Side-chain replacements in a minibinder against rice succinate dehydrogenase subunit 5

The target was mitochondrial succinate dehydrogenase subunit 5 from Oryza sativa subsp. japonica.

Target sequence: SSNEKHLPAISDPEVESAFKDLMAASWTGLPDSLVIEAKKAASKATDDKAGKEALLNVFRAAEACEEFGGVLVTLRMALDDLCGITGENVGPLPGYIEDAVKSAYKRYMKYLESFGPEENYLRKKVENELGTKMIHLKMRCSGVGSEWGKITLIGTSGISGSYVELRA

Starting binder sequence: QSIAERLYEAAARRLRTENLTPEELDDLEREAERGFAFALRMGDAEWFRALYRLLKVLRRRKRAQ

Predicted complex (target, then binder):
């Protein structure tokens, strides 16, 4: 079965459509049309208050992940600049880069911890969107012998390259 | 715009308009580096990207010397 079976029940069709579109999208770069759709549905007069709250939660997470995901990409680019395209300039990572990577991981973990038990679907989506980028940062640090690269990342289980699951 | 962002942009302007000494370039680079983790800790994506751009310019200038 899919990790997303515990999705919130949403009765308003426009709210449900926006919610599903957000959950299906990549949060690396939210298309303008999706943002417009989500904002329109969130401002709609409806008696599906629980559905609107679910939509707002997913939309805020998508925006947060888009912003933070971009920062993680920039941080990897900064790391690549120091190591070269193929790692040919291998040496100890400067302290400021290690501090930045650690700070990024602490923020990631704090964000994951903010999701309650009824938001497990959202926490898992965030893990999928950001956890991959955290793994890529760790792998680059491992490639240059950083002590941070030896730390086991938490909150990335199920993102391994061999993970396969059918989704509904 | 934060005070830190204004200071960063002043540094970038100096790089374009002045002949900075190697010591001045090193000082700016260290300041930008100290800001890197701090910008991440504060969650300021725009500031972090600006620091990244500044570091690229500073390092390019240092290689030309």

All structures and binding outcomes described here were computed, and none was measured.

The first mutant of the starting binder was L40Y/G43E. L40, in helix 2, lay against target V71, A100 and A104, while loop residue G43 grazed target E67 and R107. Predicted affinity decreased sharply, and the starting design remained the template. The mutant could not be placed reliably on the target, so its contacts were unknown. Tyrosine may have been too bulky, or the glutamate may have been repelled by target E67.

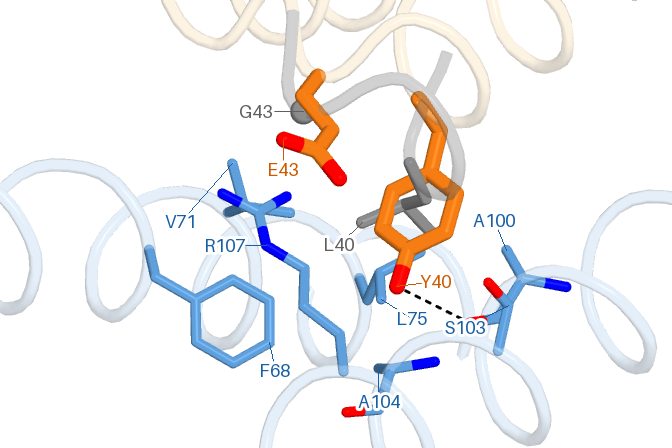
L40Y/G43E near target V71, A100, A104 and R107, with old side chains in gray, new ones in orange and target residues in blue. Throughout, dashed lines are the polar contacts of just the one model drawn; the description keeps to bonds found in a majority of the models.

L40V/A45K shortened the same leucine and replaced a helix 3 alanine that touched target E67. Predicted affinity increased greatly, and this mutant became the template. V40 met target V71, S103 and A104. K45 lay against target E67 and G70, with a backbone hydrogen bond to E67, although binder D44 now sat near that like charge. Valine may have fitted better between the helices, and lysine may have suited the acidic surroundings, but the pair did not separate these effects.

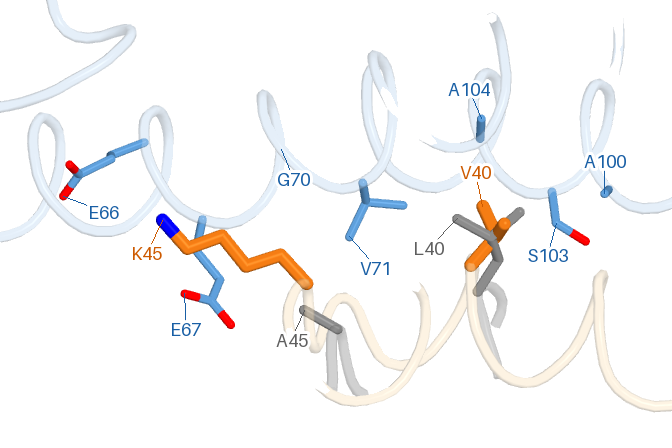
L40V/A45K with target E67, G70, V71, S103 and A104.

A12R/L15S/F48T changed two helix 1 residues without steady target contacts, along with F48 in helix 3, which touched target V71, T74 and L75. Predicted affinity was essentially unchanged, and the template was kept. T48 reached only target T74, while binder F36 shifted from target I97 to L75 and binder V40 from target S103 to A100. This repacking may have compensated for the missing ring.

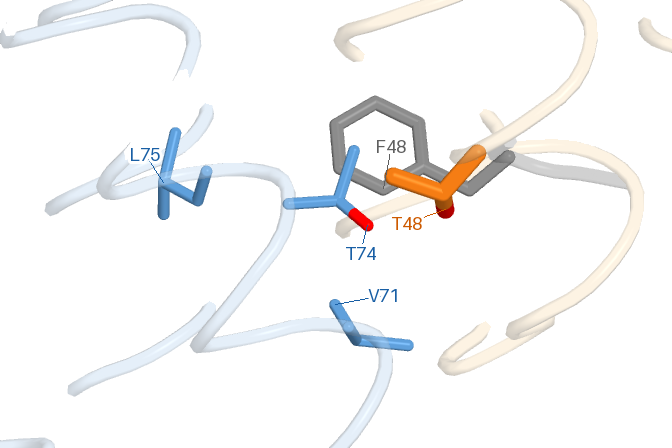
F48T beside target V71, T74 and L75.

In E33R/R41W/Y52N, all three old residues had partners. In helix 2, E33 touched target Y96 and R41 made a backbone hydrogen bond to target R107. In helix 3, Y52 covered target T74, M77, A78 and D81, hydrogen bonding to the last. The replacements were predicted to destabilize the complex and were dropped. R33 and W41 kept those partners, and W41 added target K106 and K110, but N52 reached only target T74. Binder R59 also lost its hydrogen bond to target Y96. Losing the broad tyrosine contact was a plausible cause, though not an isolated one.

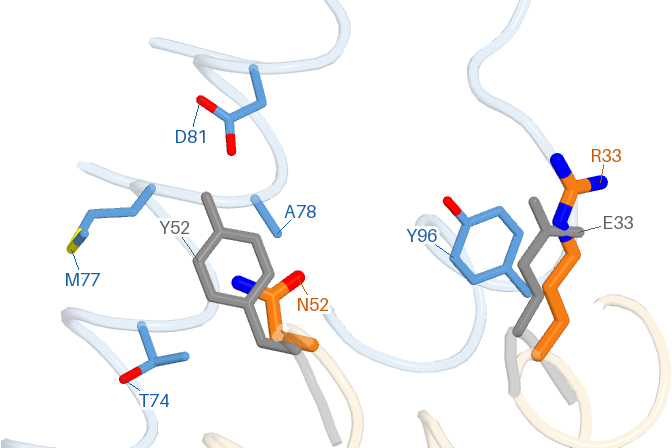
Y52N and E33R with target T74, M77, A78, D81 and Y96.

M42Q/R49Y altered M42 in helix 2, which brushed target R107, and R49 in helix 3, which brushed target G70 and T74. Predicted affinity held steady, so the template stayed. Q42 still grazed target R107, and Y49 grazed target T74 and M77, probably too lightly to matter.

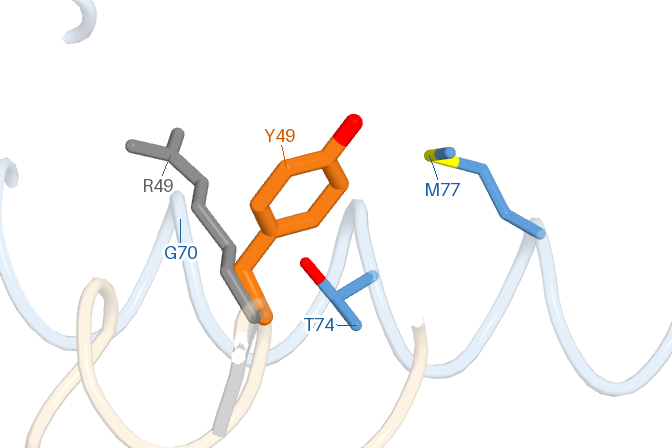
R49Y near target G70, T74 and M77.

E46R/R49Y paired the same tyrosine with a charge reversal at E46, a helix 3 residue lacking steady target contact. The pair was predicted neither to stabilize nor to destabilize the complex and was set aside. R46 only skimmed target E67, apparently gaining little from the opposite charge, and a new backbone hydrogen bond from binder A37 to target S103 brought no evident benefit.

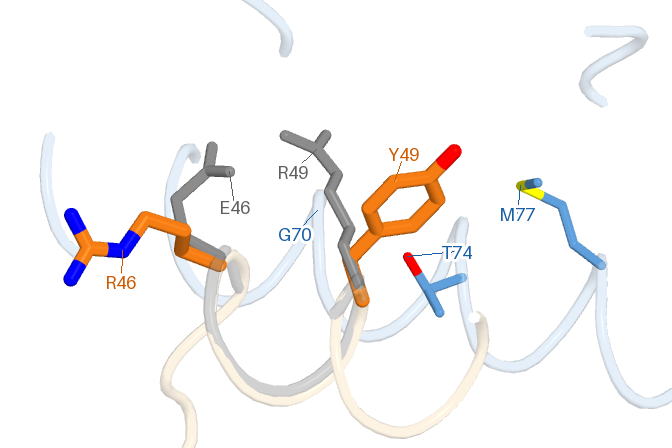
E46R/R49Y with target G70, T74 and M77.

E33V/F48N replaced the glutamate beside target Y96 and the phenylalanine on target V71, T74 and L75. Predicted affinity decreased, and the mutant was discarded. V33 still touched target Y96, and N48 kept target V71 and T74. Since threonine had been tolerated at 48, ring loss alone seemed an insufficient explanation. The more polar asparagine may have suited this patch poorly, or valine, a weak helix former, may have been costly at 33.

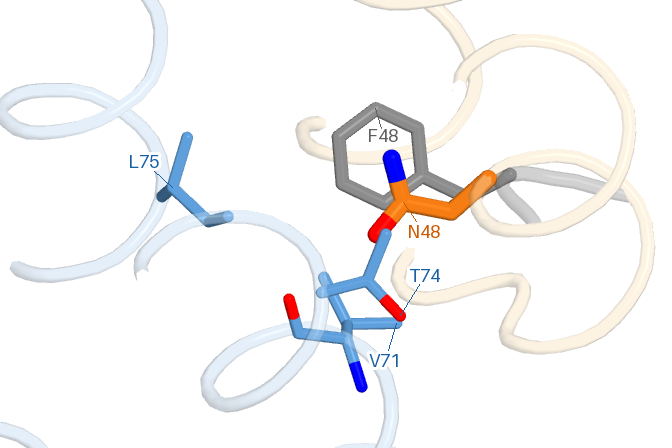
F48N beside target V71, T74 and L75.

F48T/K56R revisited that phenylalanine and changed K56 in helix 3, which scarcely reached target D81 in the template. A slight increase in predicted affinity made this the new template. R56 formed a salt bridge with target D81, T48 touched target V71 and T74, and binder F36 and V40 again moved onto target L75 and A100, respectively. Because F48T had earlier appeared in a neutral mutant, the longer reach of arginine was the likelier source of the gain.

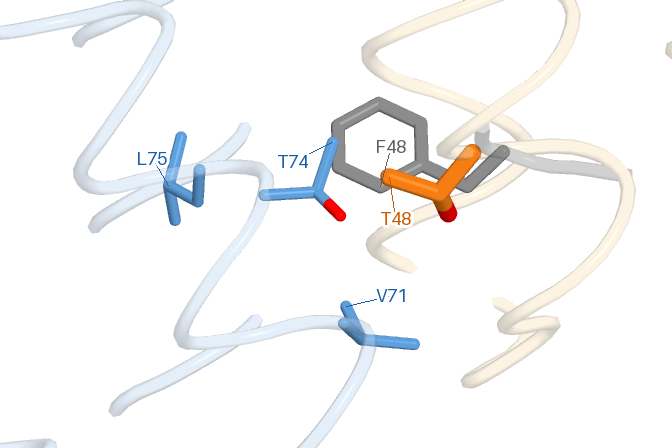
F48T shown against target V71, T74 and L75.

F36W/R41Q altered helix 2, where F36 rested on target L75, A78 and Y96, and R41 touched target S103 and bonded through its backbone to target R107. This mutant was predicted to destabilize the complex and was not kept. Q41 preserved both contacts. W36 added target I97 and A100, but binder A37 lost target Y96 and binder Y52 lost target M77. The larger ring may have pushed its neighbors out of place.

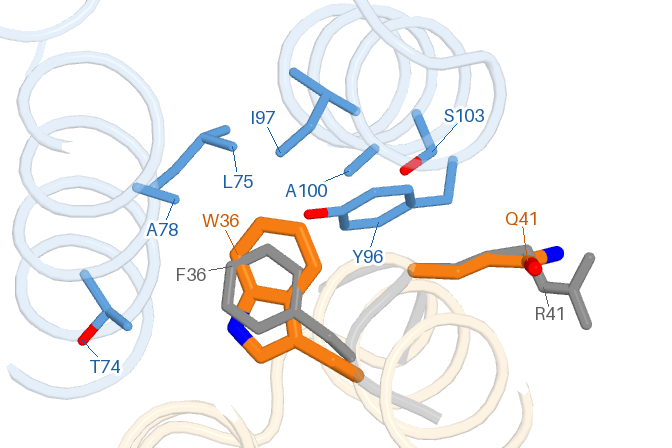
F36W/R41Q among target L75, A78, Y96, I97, A100 and S103.

I3L/E46R/R49Y came next. I3, in helix 1, had no steady target contact, E46 grazed target E67, and R49 now rested on target T74. Predicted affinity increased, and all three replacements entered the template. The contacts did not explain why: L3 stayed off the target, R46 grazed target E67, and Y49 only brushed target T74 and M77. E46R/R49Y had been neutral before, so either leucine's greater helix propensity or the changed template may have mattered.

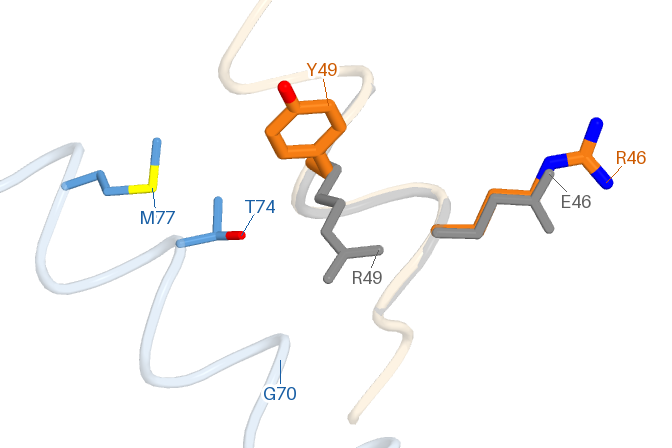
R49Y and E46R near target G70, T74 and M77.

M42Q/D44E changed M42, whose backbone now bonded to target R107, and loop residue D44, close to the like charge of target E67. With no appreciable change in predicted affinity, the template stood. Q42 kept the bond, and E44 lightly touched target E67 and V71. The backbone bond presumably needed no particular side chain, and the loop retained its negative charge.

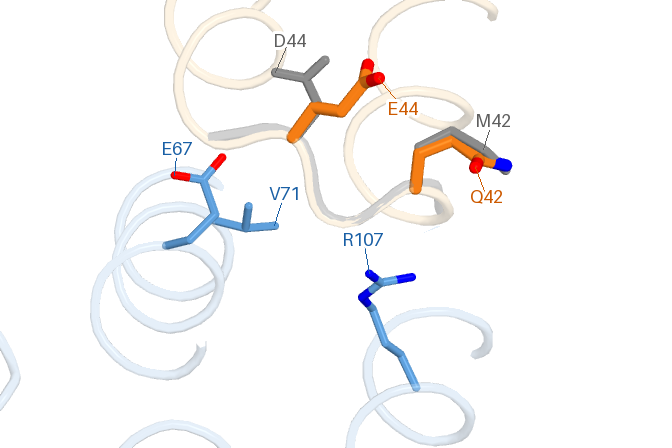
M42Q/D44E with target E67, V71 and R107.

M42Q/K45A repeated the glutamine and removed the lysine lying against target E67 and G70. Predicted affinity stayed level, and neither replacement was adopted. A45 kept both contacts and the backbone hydrogen bond to target E67. The lysine thus seemed dispensable, which pointed to L40V as the likelier source of the early large gain.

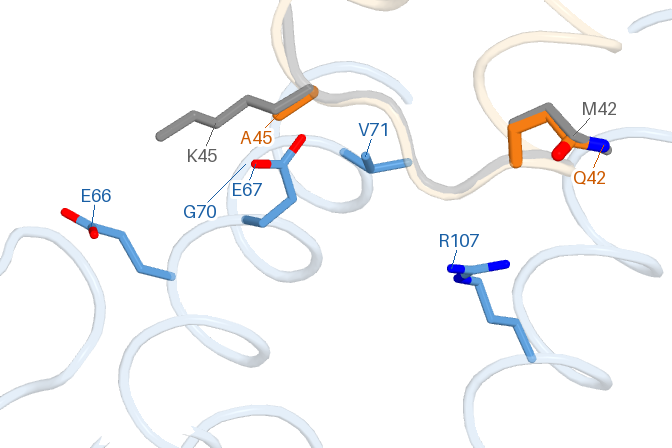
M42Q/K45A with target E67, G70 and R107.

E23A/K45R/Y49F changed the same lysine, a helix 2 glutamate without steady target contact, and the tyrosine skimming target T74 and M77. The complex was predicted to be about as stable as before, and the template was retained. R45 added a hydrogen bond to the backbone of target E66, F49 matched the tyrosine's light contacts, and A23 found no partner. The added bond may have done little more than replace one to water.

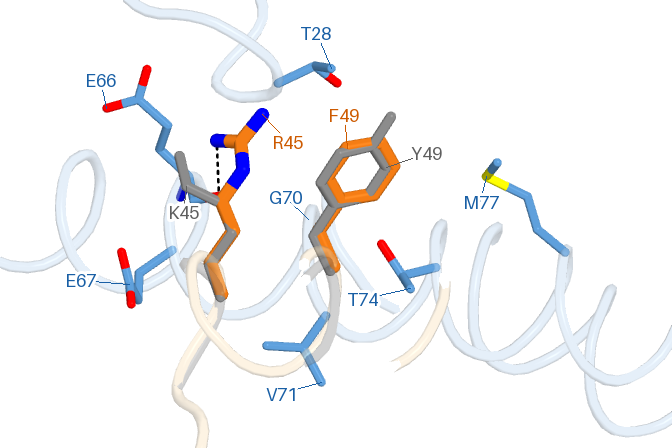
K45R and Y49F near target E66, E67, G70, T74 and M77.

R41Y/G43N/Y49Q replaced that tyrosine, the arginine at target S103 and R107, and the loop glycine grazing target E67, F68, V71 and R107. Predicted affinity hardly moved, leaving the template in place. Y41 kept the arginine's contacts, N43 settled against target F68 and R107, and Q49 met target T74. Binder M42 lost its backbone bond to target R107, so gains and losses may have cancelled.

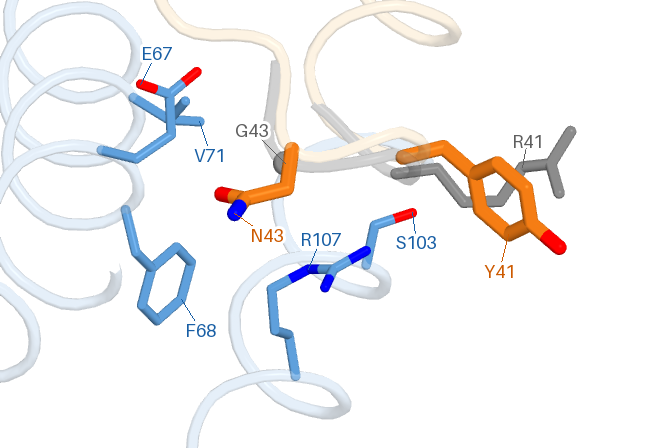
R41Y and G43N with target E67, F68, V71, S103 and R107.

E33Q/K45G removed the charges of E33, beside target Y96, and K45, against target E67 and G70. It left predicted affinity about the same and was not carried forward. Q33 still touched target Y96, while G45 kept only the backbone bond to target E67. Neither charge appeared essential.

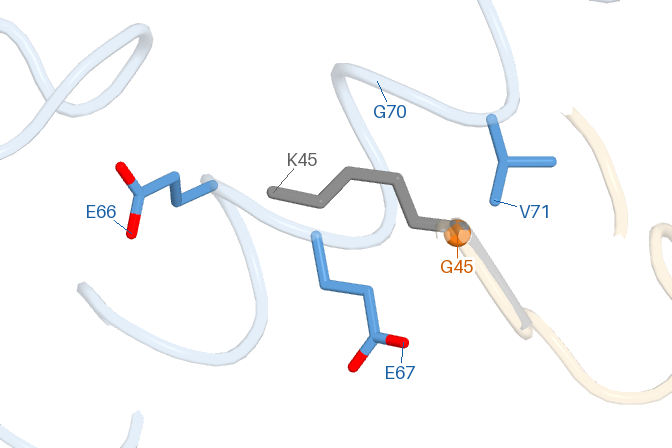
K45G near target E66, E67, G70 and V71.

The best design overall was I3L/L40V/A45K/E46R/F48T/R49Y/K56R, with a confidently modelled interface and a large increase in predicted affinity over the start.

Final binder sequence: QSLAERLYEAAARRLRTENLTPEELDDLEREAERGFAFAVRMGDKRWTYALYRLLRVLRRRKRAQ

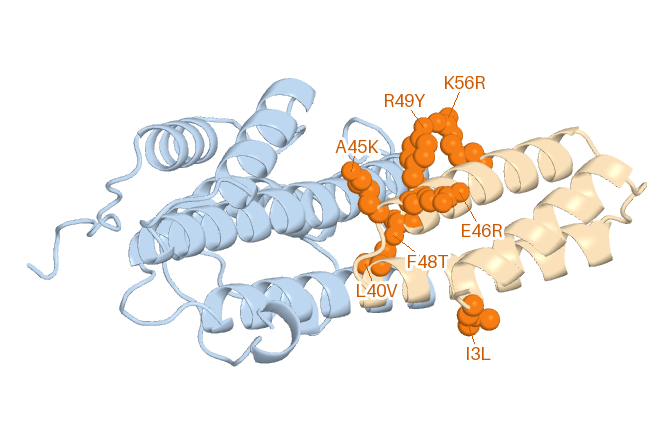
The final complex, with the target in pale blue, the binder in pale orange and side chains that differ from the start as orange spheres.

The predictions favored a binder that laid well-sized nonpolar side chains from helices 2 and 3 against the target helices: a compact valine at 40 on target V71 and A100, phenylalanine at 36 on target L75, A78 and Y96, and tyrosine at 52 spanning target T74 to D81. Threonine sufficed at 48. Polar support came from binder R56, paired with target D81, and binder R59, bonded to target Y96. Binder positions 41, 42 and 45 bonded through the backbone and accepted varied side chains, while L3, R46 and Y49 were favored together for no clear structural reason.

The replacements to avoid, each seen only alongside others, appeared to be bulkier rings at 36 or 40, asparagine at 48 or 52, and possibly an acid at 43.